Student: How does a binder hold on to a site where greasy strand side chains lie beside charged residues and exposed loop backbone? That is the problem posed by this bacterial sugar ABC transporter substrate-binding protein.

The target sequence is: MLRHFRRALFATLVMLALTTTGLGSASPPASGPKSEPIHEQGEYRIGPEDVLDISVWNNTAISRTVPVRPDGKISLPLLNDVQAAGLTPMQLRDVLNKKLAEYLPTPEVSVIVREVHSFKVSVIGEVKRPGRHELKSRATVLDALAMAEGLGEFASRGRIVILRPEGNTLKRIPFNYNKVVSADGELENFMLQPGDIVVVP

The starting minibinder, 87 residues long, is: SNPEEDAKMNKENYEEAMEEIGEIKEEYDDSSEEGKEKVKKVLKKYKKKEEKKGKKDAARYLQQIINIASHQSVDYVLKFLAILFGQ

In silico complex, binder last:
Amino acid sequence: MLRHFRRALFATLVMLALTTTGLGSASPPASGPKSEPIHEQGEYRIGPEDVLDISVWNNTAISRTVPVRPDGKISLPLLNDVQAAGLTPMQLRDVLNKKLAEYLPTPEVSVIVREVHSFKVSVIGEVKRPGRHELKSRATVLDALAMAEGLGEFASRGRIVILRPEGNTLKRIPFNYNKVVSADGELENFMLQPGDIVVVP
Amino acid sequence: SNPEEDAKMNKENYEEAMEEIGEIKEEYDDSSEEGKEKVKKVLKKYKKKEEKKGKKDAARYLQQIINIASHQSVDYVLKFLAILFGQ
Repeated sequence: MLRHFRRALFATLVMLALTTTGLGSASPPASGPKSEPIHEQGEYRIGPEDVLDISVWNNTAISRTVPVRPDGKISLPLLNDVQAAGLTPMQLRDVLNKKLAEYLPTPEVSVIVREVHSFKVSVIGEVKRPGRHELKSRATVLDALAMAEGLGEFASRGRIVILRPEGNTLKRIPFNYNKVVSADGELENFMLQPGDIVVVP
Repeated sequence: SNPEEDAKMNKENYEEAMEEIGEIKEEYDDSSEEGKEKVKKVLKKYKKKEEKKGKKDAARYLQQIINIASHQSVDYVLKFLAILFGQ
């Protein structure tokens, strides 16, 4: 009842958008990316210790590779300290473009995370190598378990919990190892975020 | 002995640890280094108590929490204890 109504409404909106733009670009059946929505939107949030490449088009004097300081800021010529931690690369780019517009006529800034050092997660409980692990910018729960050298012999594989800090709240995300690795996708092997804690009872 | 029992804290010790750390949470900000050091001292105390009771797996888990406690808020330590040792 409500599900069928919501499906029909969603499909109608999508079809209307496609038909109204039907200028040939609406036939992208050969889109190369097989729905891999990872890092394309700057999902990674910059953190302390990360090393950033800041490139300003046609301005090598301001273009620099800088570390993110422990206070979360970066230092650039012409600008005061700029808050970088907590922002995506795209958000930092937009901030830098705005600030540089006071000094340059049409600044174009590129922000690339050269080295990820702030993506740390902790794995505790019945694993072979518990502790804090530094992960790449794209890491799943299974990746963290692999970094911890796998589950211990007596681990409760169905009772794994990810604790995720979100502002003033703590999100508990259940993770069933057996369903993730052997099922047809009942549970996703979802992406970790910096500061996640994987608890294996 | 049952491996599941070796991984659980003594019930009285668990309740006392949760209470002591809860008091630290109320007295100190979650990011306070002094509060974190007090939490580590409490965890070390109860690790020794569990070792004396022969609960080697519980003591091992307490050590894991101690190892990361300086990087975690006091509230998160309470959650680690509840998940690992609750009930």

Tutor: All structures and outcomes here are computed predictions, untested by experiment. The binder's fourth helix handles the polar part: R60 forms a salt bridge with target E126, while Y61, Q64 and H71 hydrogen-bond to target E126, the G125 backbone and R132, respectively. Its fifth helix lays F80, I83 and L84 over the target's hydrophobic I124, V161, L163, I197 and V199. Each step alters the template, meaning the best design so far, so substitutions always name binder residues.

Student: Summarise what Y76T+A82D does to binding.

Tutor: Predicted binding is enhanced, and this becomes the template. T76 keeps tyrosine's contact with target L170 but gives up P165, while D82 forms a salt bridge with target R172, where alanine has no steady partner. Binder Y61, K79 and F80 gain packing, though H71 loses its hydrogen bond. Either substitution, or both, could account for the gain.

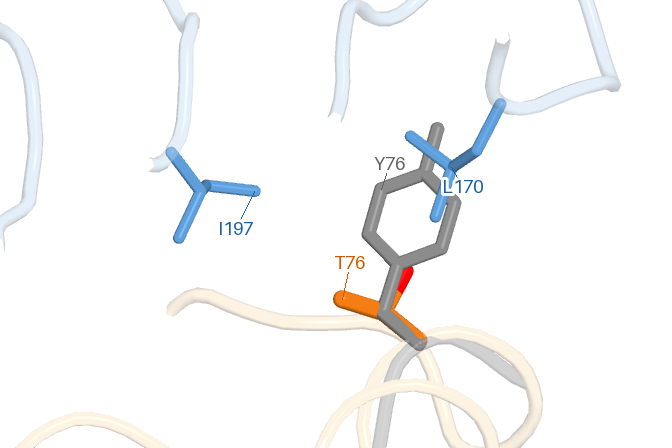
Y76T near target L170 and I197, with the old binder laid onto the new pose, the old side chain gray, the new one orange and target residues blue. Each close-up shows one of several predicted models, with close polar atoms joined by dashes; the text follows the consensus of the predictions, so the two can differ.

Student: How does Q72I look for binding?

Tutor: Very poor; predicted binding deteriorates sharply. This loop glutamine only grazes target S122 and I197, yet with isoleucine the binder has no reliable placement. Such light contacts do not explain the loss.

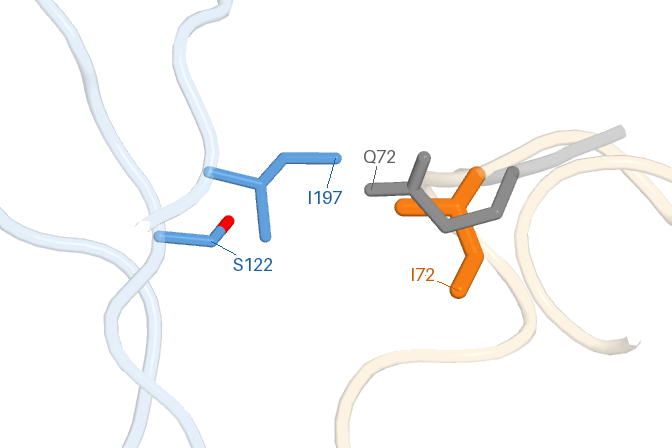
Q72I beside target S122 and I197.

Student: Would P3E+I83V bind more weakly than the template, or more strongly?

Tutor: More weakly, by prediction. E3, in the first helix, gains a contact with target F154 that proline lacks here. The shorter V83 keeps target V161 and V199 but loses L163 and R172, and binder K79 also leaves L163. Thinner packing may matter, but neither substitution is tested alone.

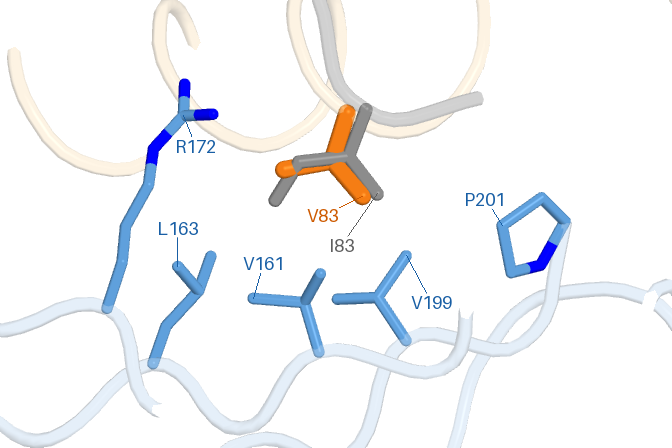
I83V among target V161, L163, R172, V199 and P201.

Student: After H71W, does the binder attach better?

Tutor: No, it is expected to attach about as before, so histidine stays. Either ring rests against target R132, and a new contact between binder I68 and target G131 brings no evident benefit.

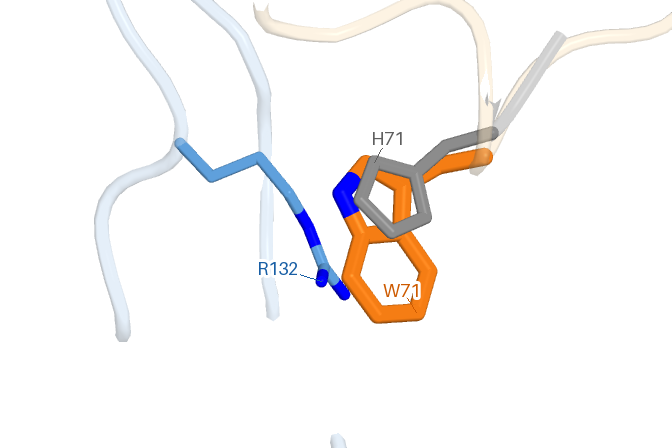
H71W beside target R132.

Student: What happens to binding if we go with D82W?

Tutor: Modelled binding gets weaker. Tryptophan lies against target R172 but cannot form aspartate's salt bridge. Binder I83 also loses touch with that arginine, and K79 with target L163. This suggests that charge pairing serves position 82 better than bulk.

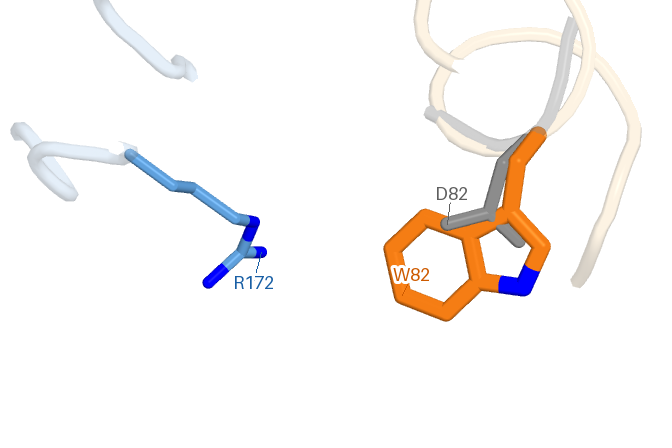
D82W beside target R172.

Student: Up, down or flat: binding after T76F?

Tutor: Far down, in the prediction. Threonine sits against target L170, whereas phenylalanine leaves no dependable bound arrangement. A large ring may fit poorly here, although the starting design does dock with tyrosine.

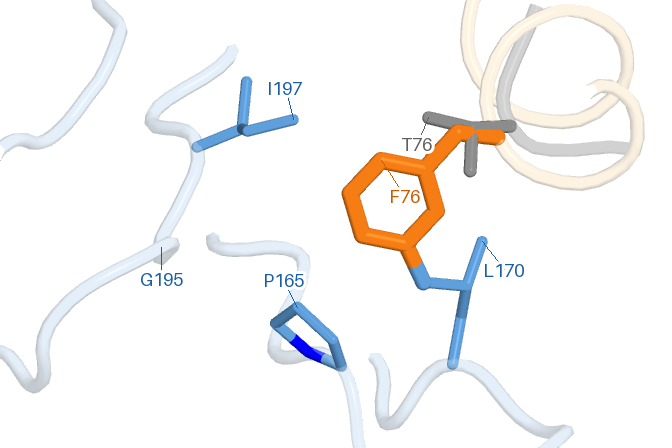
T76F near target P165, L170, G195 and I197.

Student: Sum up the effect of I65F+T76I.

Tutor: Greatly reduced binding is predicted. F65, in the fourth helix, presses on target I124, which isoleucine only brushes, and I76 reaches target P165 as well as L170. But the binder shifts, losing D82's salt bridge and K79's contact with target L163. The added hydrophobic contact seems to come at the expense of the overall fit.

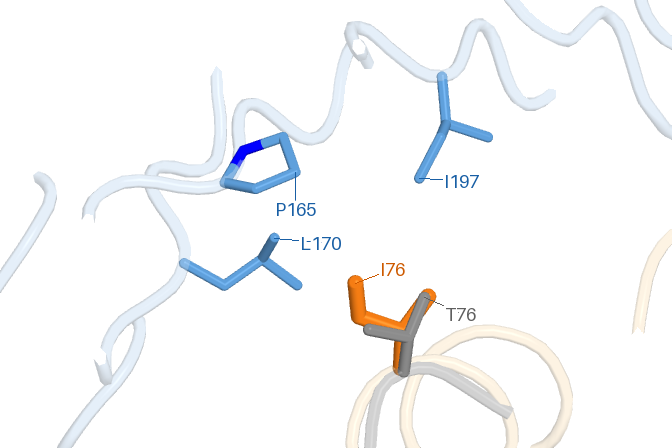
T76I near target P165, L170 and I197, with the old binder laid onto the new pose.

Student: How does Q64W look?

Tutor: Poor, with a steep fall in computed binding. Glutamine nestles against target G125 and P130 and hydrogen-bonds to the G125 backbone. With tryptophan no convincing complex emerges, perhaps because the ring cannot reproduce that close polar fit.

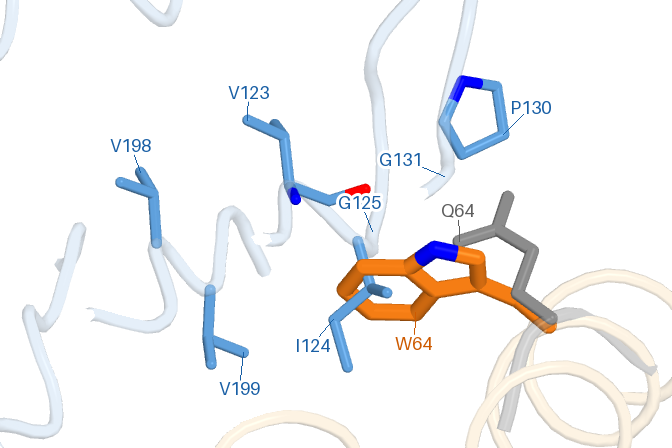
Q64W laid onto the earlier design's pose, near target residues including I124, G125, P130 and G131.

Student: Would A7K bind more weakly or more strongly?

Tutor: More strongly, the prediction says, and K7 joins the template. Alanine in the first helix has no steady contact, while lysine hydrogen-bonds to the backbone of target F154. Its long, amine-tipped side chain plausibly adds an anchor on that loop. Binder H71 also regains its hydrogen bond to target R132.

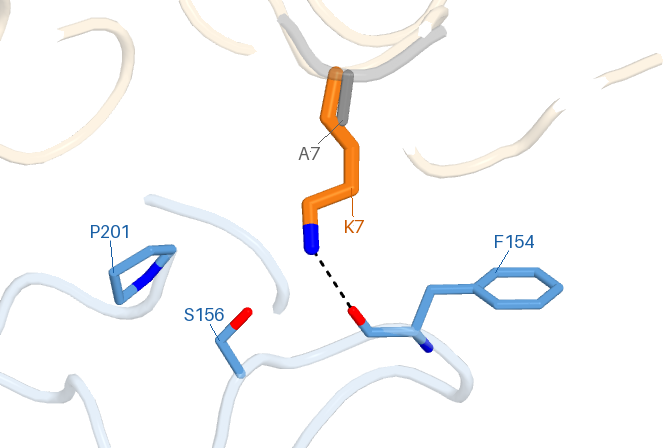
A7K near target F154, S156 and P201.

Student: Does the binder attach better after I83K?

Tutor: No, it is predicted to attach far less well. Isoleucine touches target V161, L163, R172 and V199, and the lysine variant finds no settled position. Placing a positive charge among greasy side chains and beside an arginine is probably costly.

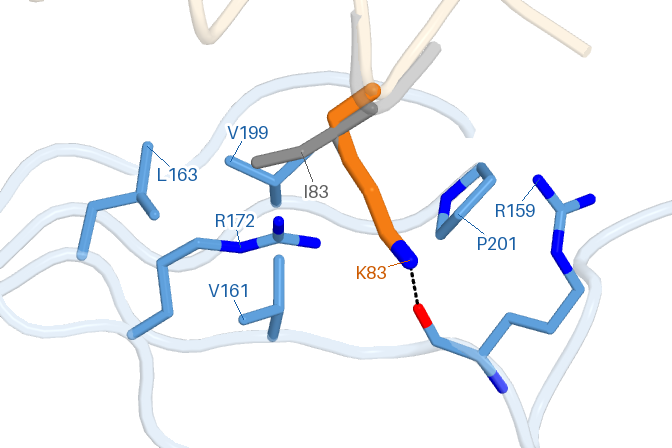
I83K among target R159, V161, L163, R172, V199 and P201.

Student: What happens with Q64L?

Tutor: Predicted binding gets much weaker, and the binder's placement becomes uncertain. Leucine is close to glutamine in size, but its side chain cannot hydrogen-bond to target G125, which points to a need for polarity here.

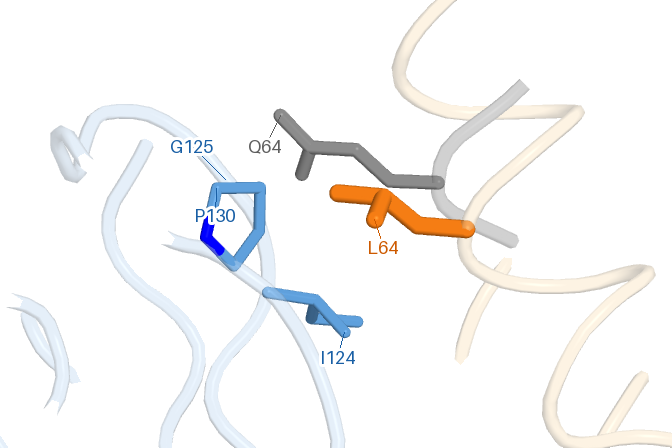
Q64L beside target I124, G125 and P130.

Student: Up, down or flat after Q64Y?

Tutor: Sharply down, as modelled, again without a trustworthy complex. Tyrosine can donate a hydrogen bond, but its rigid ring presumably cannot present the hydroxyl where glutamine's amide meets target G125.

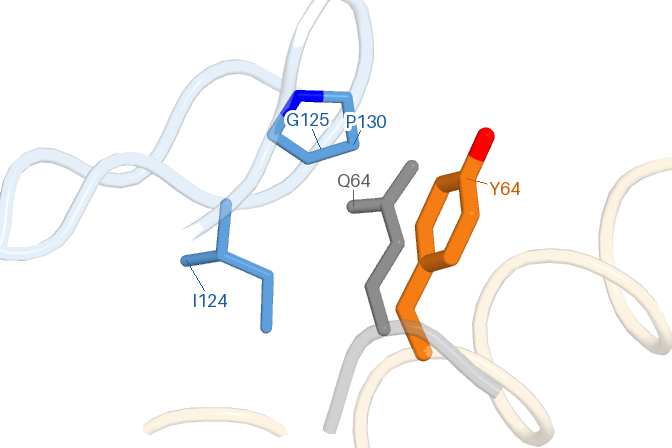
Q64Y beside target I124, G125 and P130.

Student: What is the binding consequence of F80I?

Tutor: Enhanced binding is predicted, so I80 enters the template. Phenylalanine contacts target I124, L163, I197 and V199, whereas isoleucine keeps only I197. Meanwhile binder Q64 gains packing against target I124. The smaller side chain may let the neighbouring helix settle better, though the contacts alone do not establish that.

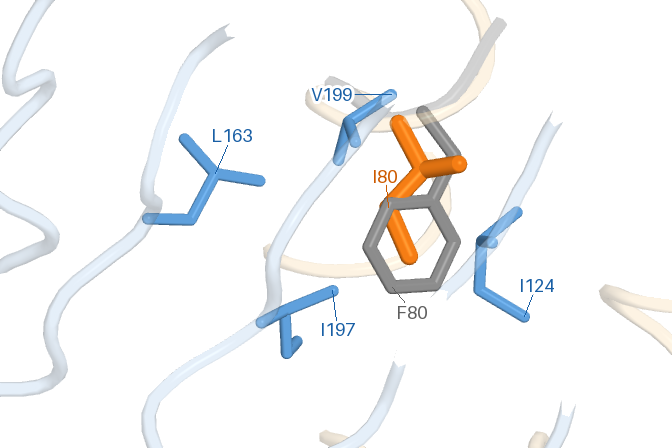
F80I among target I124, L163, I197 and V199.

Student: How does R60V look for binding?

Tutor: Very poor; expected binding falls a long way. Arginine pairs with target E126, while short, uncharged valine makes no lasting contact. The missing salt bridge is the likely cause.

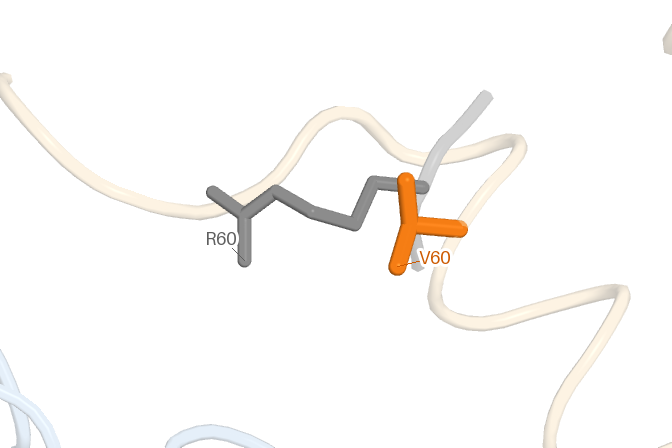
R60V with the old binder laid onto the new pose and no target residue close enough to draw.

Student: Is K7Y+I65Y weaker or stronger than the template?

Tutor: Much weaker, according to the prediction. Y65 turns a glancing contact with target I124 into packing, but Y7 loses lysine's hydrogen bond to target F154. Binder P3 also leaves F154, K79 leaves target L163, and D82's salt bridge breaks. The blame cannot be divided, although both variants with a ring at 65 lose that bridge.

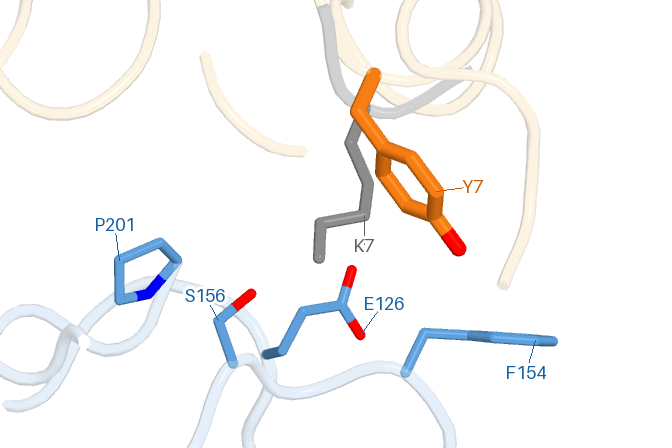
K7Y near target E126, F154, S156 and P201.

Student: Does D75M+I83A make the binder attach better?

Tutor: No, modelled binding is about as before, and the template stays. Either residue at 75 only skims target L170. A83 keeps target V199 but loses V161 and L163, while binder K7 gains a hydrogen bond to target S156. That bond may compensate; in any case, shrinking position 83 is not always harmful.

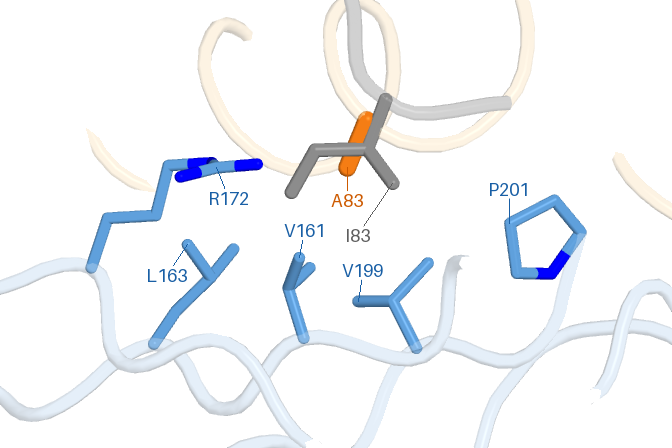
I83A among target V161, L163, R172, V199 and P201.

Student: What happens if we go with Q64F+I65L?

Tutor: Computed binding weakens greatly, with no reliable docking. Phenylalanine removes the amide that bonds to target G125, while leucine replaces a residue only lightly touching target I124. The other substitutions at 64 make Q64F the likelier cause, without clearing I65L.

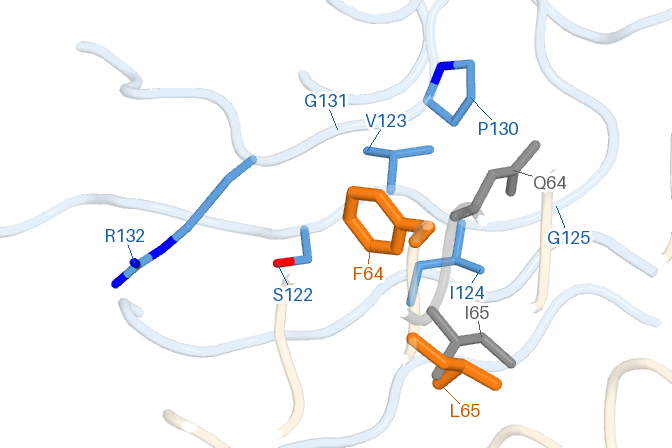
Q64F+I65L near target residues including S122, I124, G125, P130 and R132.

Student: Up, down or flat after D75S?

Tutor: Flat, as predicted, so aspartate stays. Both side chains make only marginal contact with target L170, and binder I68 loses its contact with target G131 at no apparent cost.

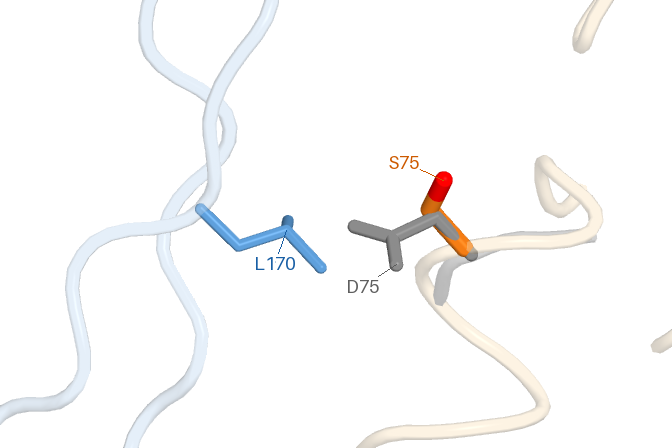
D75S beside target L170.

Student: Which design is best overall?

Tutor: The one carrying A7K+Y76T+F80I+A82D. It is predicted to bind far better than the start, with a confidently modelled interface.

Its sequence is: SNPEEDKKMNKENYEEAMEEIGEIKEEYDDSSEEGKEKVKKVLKKYKKKEEKKGKKDAARYLQQIINIASHQSVDTVLKILDILFGQ

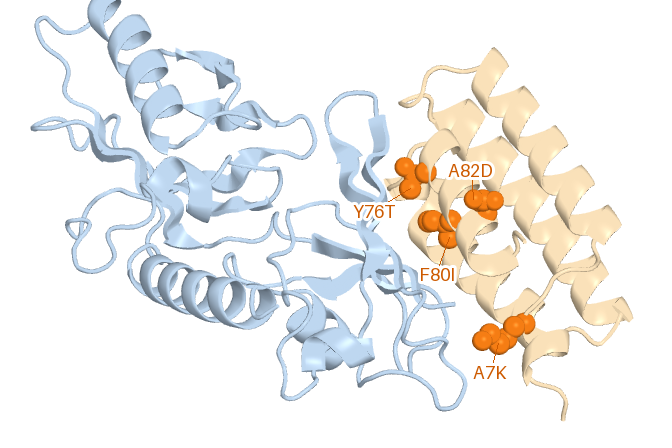
The whole final complex, with the target pale blue, the binder pale orange and the side chains that differ from the start as orange spheres.

Student: What does this target want from a binder?

Tutor: The predictions favor well-placed polar anchors around a hydrophobic patch. On the binder, that means glutamine at 64 and lysine at 7 for the backbone of target G125 and F154, with arginine at 60 and aspartate at 82 for the charges of target E126 and R172. Over the target's strands they favor nonpolar side chains, with isoleucine preferred to phenylalanine at 80, and I83 and L84 alongside. Small, polar T76 and the loop's Q72 are worth keeping, while 71 and 75 tolerate the substitutions tried.

They argue against positive charge at 83, aromatic or greasy replacements at 64, and giving up either salt bridge. Larger hydrophobic residues at 76 also fare badly, as do rings at 65, though the evidence at 65 comes only from paired substitutions. At this site, more hydrophobic contact does not by itself mean better predicted binding.